Substitutions in a minibinder against dethiobiotin synthetase

The target was dethiobiotin synthetase, an enzyme of biotin biosynthesis. The site combined an exposed strand edge with a largely hydrophobic surface between the sheet and a neighboring helix. All structures here were computed, and each effect on binding is a prediction drawn from them rather than a measurement.

Target sequence: MATQVAVCGPAECTDEEAAQARRVGELLAERGATVLCGGGGGVMAAVAAGARSRGGTVVGVRPDDGSEVASPDLTVTVVTNMGQARNAVIVWSADAVISVGGSWGTLSEIALAMRRGGIPVVALGGWRVVTADGAPVPGVTWADGPEQAVGEALRRRPRSAAGR

Starting binder, 84 residues: GYRVDLFKVKNLEQAKIVARAIAKGALKLGLYGLFIDVARALLRHLPKKDKEEFLREVERLLEEYVPDDKEAREKLLRRVREAQ

The two are predicted to dock like this:
């Protein structure tokens, strides 16, 4: 079965973040992974475009009622009308999560992924989450580029206990 | 309810990928309606020759993600099958 990788990131992003997200999408598609995303702008649009440029499958899980513009690069659009609650569907459907860039929305998806547990969570750029003493929070892998991010997300790991 | 835009789903293998992509999240979160609506949309979209194999995939996904409730799995599968 194809590995399902959720890619999260801000709906408005820099050109560099878009280029990184596009490269992540290309690499995931080349590795035969299915991309899950929110299907909006910015990082979500860039990763979808990258994946589609290599023939990959992109599933968008949309928060709205179908009235807002979705990325043109989704293979399937699932309209949930759940608002931000749709992030849980994305995160729980994933075998791995990659974030590109940072925002409060992206941070919330990282937090959901860390709380569900049992899958790799890889951050490319964006915000660094630290404890009060400045140490990085455990469990998130910080990547330096798209190739490392995809490599870490798809690296084989022992299976975790149920509920991940 | 939920809506699914299937414009770019061309064949059985893509339909299986989509169903699989949503199954764990929807079923583990108890959002059975979401899974059923996606599965029904995919089933309606597929040519007749592919529907039975797709239904077998739906059954496998239900077994994987709703393992402890056979009665629920049978009910959910029936709801998908009714979309033919």
């Amino acid at each position: 079965m194809a590995t399902q990788v959720a890619v999260c990131g801000p709906a408005e992003c820099t050109d560099e973040e878009a280029a990184q997200a596009r490269r992540v999408g290309e690499l995931l598609a080349e590795r035969g992974a299915t991309v899950l995303c929110g299907g909006g702008g910015g990082v979500m649009a860039a990763v979808a475009a990258g994946a589609r440029s290599r023939g990959g499958t992109v599933v968008g899980v949309r928060p709205d009622d179908g009235s807002e513009v979705a990325s043109p690069d989704l293979t399937v659009t699932v309209v949930t009308n759940m608002g931000q609650a749709r992030n849980a569907v994305i995160v729980w459907s994933a075998d791995a999560v990659i974030s590109v860039g940072g925002s409060w929305g992206t941070l919330s998806e990282i937090a959901l992924a860390m709380r569900r547990g049992g899958i790799p969570v890889v951050a490319l750029g964006g915000w660094r989450v630290v404890t009060a003493d400045g140490a990085p929070v455990p469990g998130v892998t910080w990547a330096d580029g798209p190739e490392q991010a995809v490599g870490e997300a798809l690296r084989r790991r022992p299976r975790s206990a149920a509920g991940r | 309810g939920y809506r699914v835009d299937l414009f770019k789903v061309k064949n059985l293998e893509q339909a299986k990928i989509v169903a699989r992509a949503i199954a764990k999240g929807a079923l583990k979160l108890g959002l059975y309606g979401l899974f059923i609506d996606v599965a029904r949309a995919l089933l309606r979209h597929l040519p007749k020759k592919d529907k039975e194999e797709f239904l077998r995939e739906v059954e496998r996904l239900l077994e994987e993600y709703v393992p402890d409730d056979k009665e629920a799995r049978e009910k959910l599968l029936r709801r998908v099958r009714e979309a033919q």

Binder R3 and D5 paired backbone to backbone with target V79 and T77. The binder's first helix lay across the site, with the backbone of A21 and G25 hydrogen bonding to target S93, while L34 and V38 in its second helix rested on target V89 and V78. Each variant was compared with the parent sequence, meaning the best design up to that point.

G25Y, in the first helix, was predicted to bind far worse. The glycine backbone had hydrogen bonded to target S93, whereas the tyrosine variant could not be placed on the target with confidence. That left no new contacts to interpret, but the helix probably approached too closely here to admit an aromatic ring.

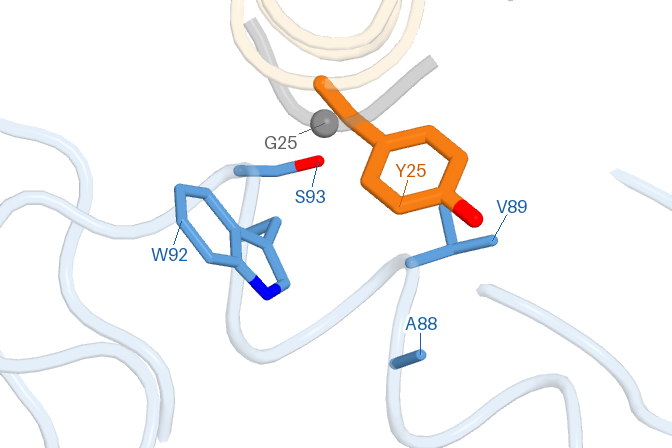
G25Y near target A88, V89, W92 and S93, with the old residue gray, the new one orange and target residues blue. Throughout, dashed lines are the polar contacts of just the one model drawn; the text goes by what most predictions agree on, which may be fewer bonds.

K24R, one position earlier, was a predicted gain and became the parent sequence. The lysine had sat near the like charge of target R116. Arginine lay against target W92, hydrogen bonded to the A94 backbone and formed a salt bridge with D95. Its flat guanidinium group suits both aromatic packing and hydrogen bonding, which apparently outweighed having target R116 and R159 nearby.

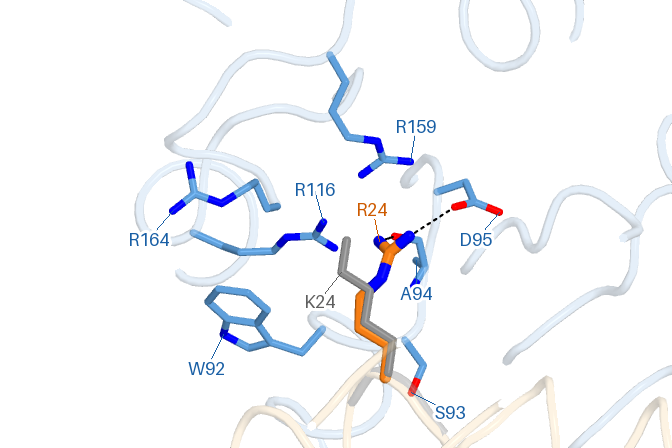
K24R with target W92, A94, D95, R116 and R159.

A21M, also in the first helix, was expected to be a much weaker binder. Methionine kept alanine's backbone hydrogen bonds to target Q4 and S93 and its contact with V59, and added packing on Q4, T34 and L36. However, binder I17 lost target T57, and binder R24 lost target W92. The longer side chain may have wedged the helix out of position.

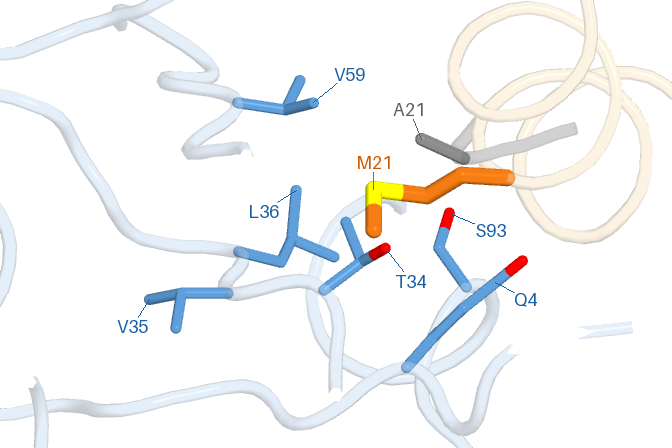
A21M among target Q4, T34, L36, V59 and S93.

L29F, toward the end of that helix, gave a large predicted loss. Leucine had touched target A88, V89 and W92, but phenylalanine reached only A88 and W92. A branched aliphatic side chain seemed to fit this helical surface better than a rigid ring.

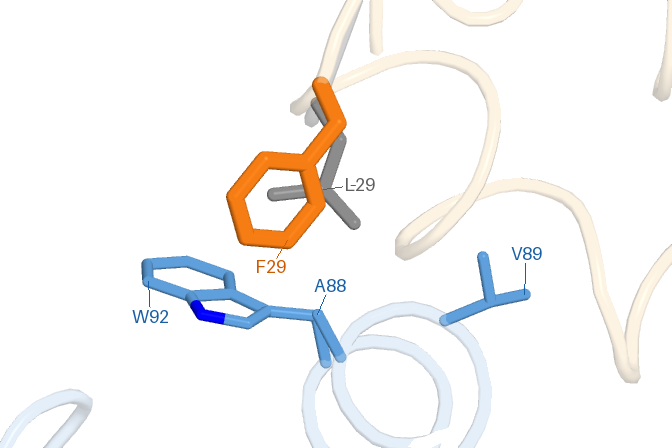
L29F beside target A88, V89 and W92.

E64S, in the third helix, left predicted affinity about the same and was not kept. Neither residue made lasting contact with the target, so the charge there probably mattered little to the interface.

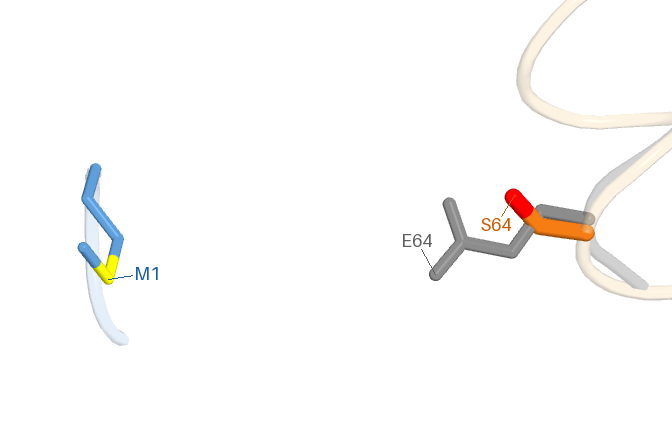
E64S shown with target M1.

V9I, in the loop after the binder's strand, made no appreciable difference to predicted binding. Valine had only grazed target T75 and V76, while isoleucine settled against V76, and binder R3 gained a hydrogen bond to the backbone of target D65. These additions apparently counted for little, and valine stayed.

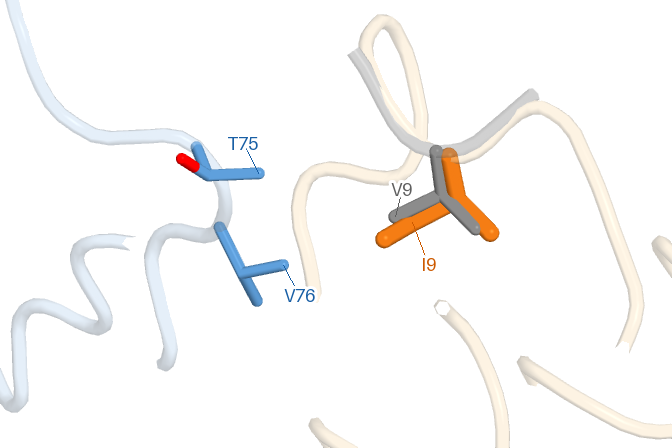
V9I next to target T75 and V76.

Y2L, just before the strand, was a poorer predicted binder. Tyrosine had rested on target T80, whereas leucine merely brushed V78, V79 and T80. The ring's reach and broad face probably covered this end of the site in a way leucine could not.

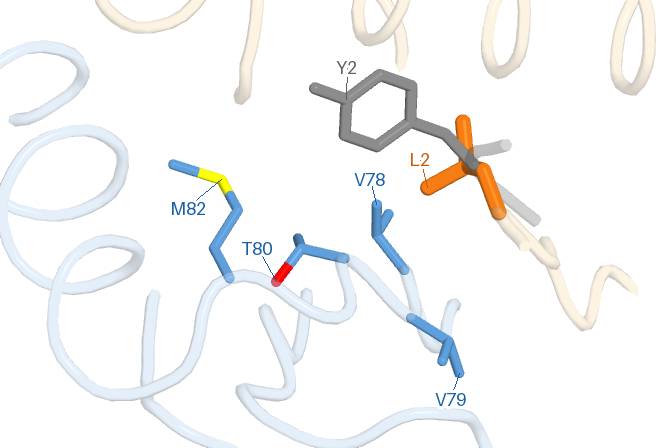
Y2L near target V78, V79, T80 and M82.

D5I, within the strand, was predicted to bind about as well as the parent sequence and was not retained. Backbone pairing with target T77 persisted, consistent with isoleucine's preference for strands. Elsewhere, gains and losses may have balanced: among them, binder F7 paired with the target T75 backbone, while binder K8 stopped packing against T75.

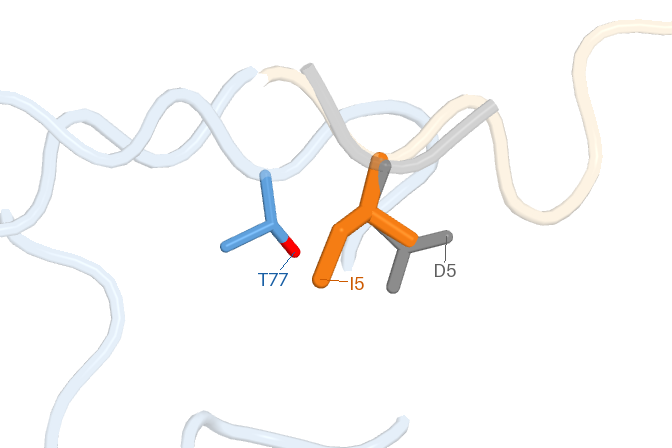
D5I opposite target T77.

V18L, in the first helix, lowered predicted affinity. Leucine touched target V76 as valine had, but binder I17 lost target T57 and binder A21 lost target V59. As with A21M, added bulk on this face may have pushed neighboring residues away from the sheet.

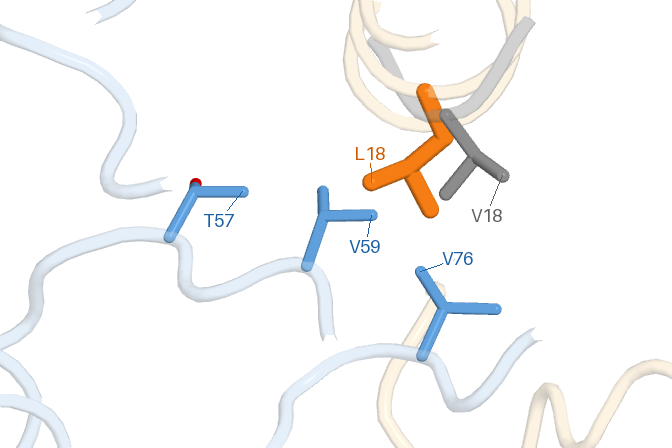
V18L facing target T57, V59 and V76.

L61W, in the third helix, was predicted to bind worse. Neither side chain steadily engaged the target, yet the first helix's contacts changed. Binder R20 picked up target A2 and Q4, while binder R24 lost its packing on target W92 and its salt bridge with D95. The bulky indole may have acted indirectly, by shifting the binder's own helices.

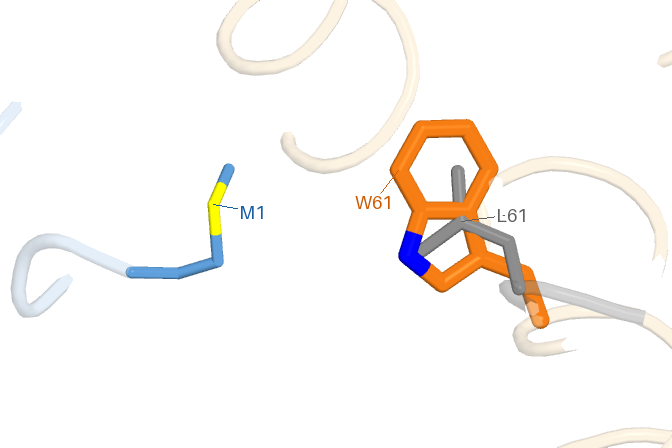
L61W shown with target M1.

K8D, in the loop after the strand, produced a large predicted gain and joined K24R in the parent sequence. Lysine had touched target T75 and hydrogen bonded to the P72 backbone, but lay near the positive charge of R52. Aspartate packed against R52, formed a salt bridge with it and paired with the T75 backbone. Nearby, binder F7 gained packing on target L74 and backbone pairing with T75, and binder D5 added a hydrogen bond to target T77. Turning repulsion into attraction probably drew the loop in and extended the strand pairing.

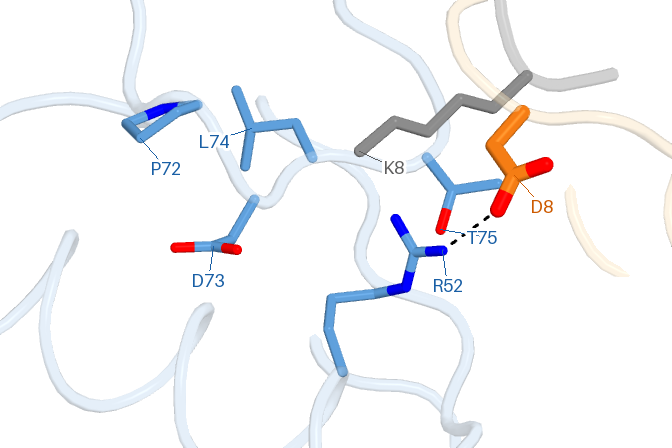
K8D with target R52, P72, L74 and T75.

D5R, made on this new parent sequence, was expected to be a far weaker binder. Arginine preserved backbone pairing with target T77 but lacked aspartate's additional hydrogen bond to it. Binder R3, F7 and L34 also lost their packing on target V79, L74 and V78, respectively. Since isoleucine had been tolerated, albeit before K8D, the likelier problem was a long, positive side chain unsettling the strand, rather than a strict need for aspartate.

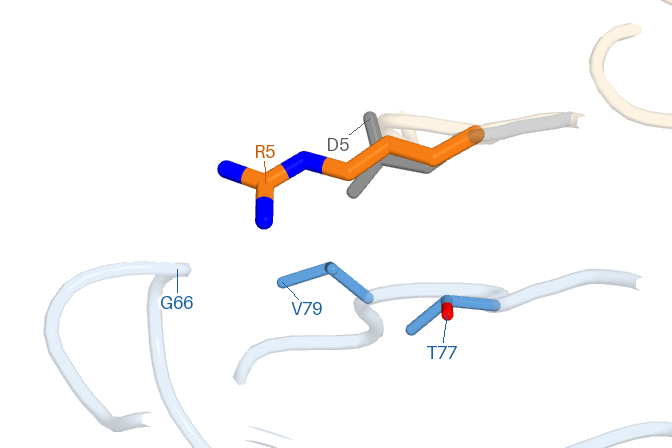
D5R near target G66, T77 and V79.

L77M, in the binder's fourth helix, was neutral for predicted binding and was not carried forward. Neither residue held a contact with the target, and exchanging similar hydrophobic side chains presumably left the fold intact.

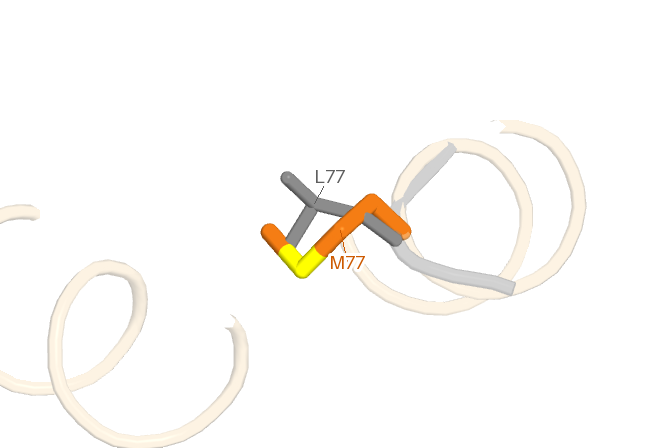
L77M, with no target residue close enough to be drawn.

I22S, in the first helix, had much lower predicted affinity. In the parent sequence isoleucine sat against target V89, whereas serine only skimmed S93. A small polar group likely left a gap in the hydrophobic packing between the binder and target helices.

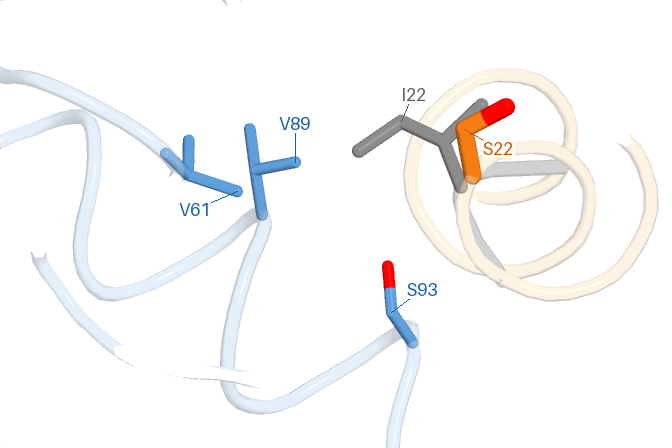
I22S among target V61, V89 and S93.

V18S left predicted binding essentially unchanged, so valine remained. Valine had packed against target V59 and V76, while serine made only glancing contact with T57 and V76. Binder A21 regained target V59, perhaps compensating, although binder D5 lost its additional hydrogen bond to target T77 and binder F7 its packing there. Together with V18L, this suggested that the position tolerated shrinking better than growth.

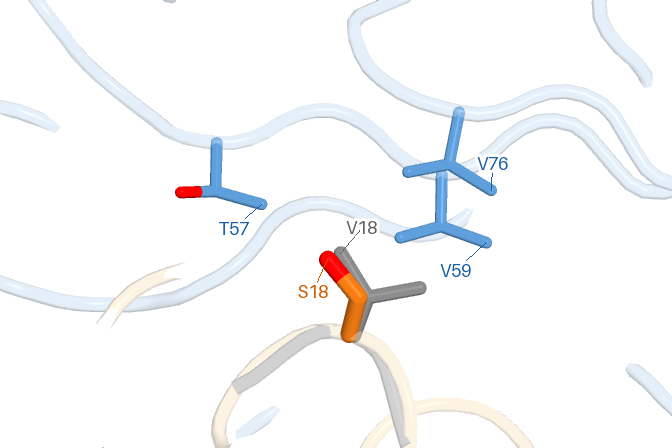
V18S facing target T57, V59 and V76.

The best design overall was K8D/K24R, which was predicted to bind far better than the starting binder and had a confidently modeled interface.

Final sequence: GYRVDLFDVKNLEQAKIVARAIARGALKLGLYGLFIDVARALLRHLPKKDKEEFLREVERLLEEYVPDDKEAREKLLRRVREAQ

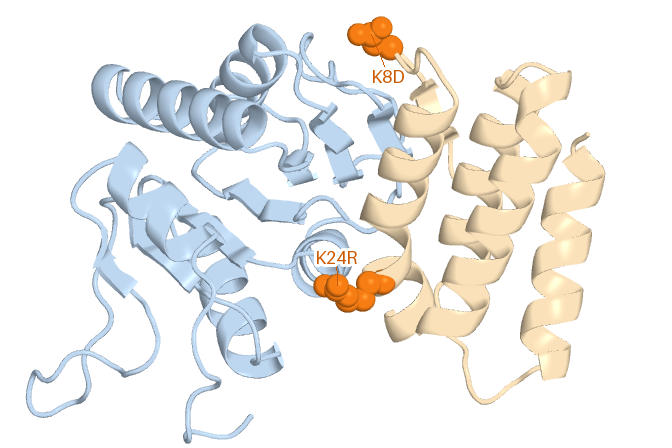
The final complex, with the target pale blue, the binder pale orange and the side chains of K8D/K24R as orange spheres.

For this target, the predictions favored a binder that paired its backbone along target T75 to V79 and laid a closely fitted helix beside it. They rewarded charges matched to the flanks of the site: aspartate at binder position 8 for target R52, and arginine at position 24 for target D95 and W92. Among the residues compared, packing was best served by tyrosine at binder position 2 against target T80, and by isoleucine at 22 and leucine at 29 against target V89.

The models also favored keeping the helix face compact, with glycine at binder position 25, alanine at 21 and nothing larger than valine at 18. The changes to avoid were added bulk at those positions, a ring at 29, a small polar residue at 22, arginine at 5, and tryptophan at 61, which lowered predicted affinity even from outside the interface.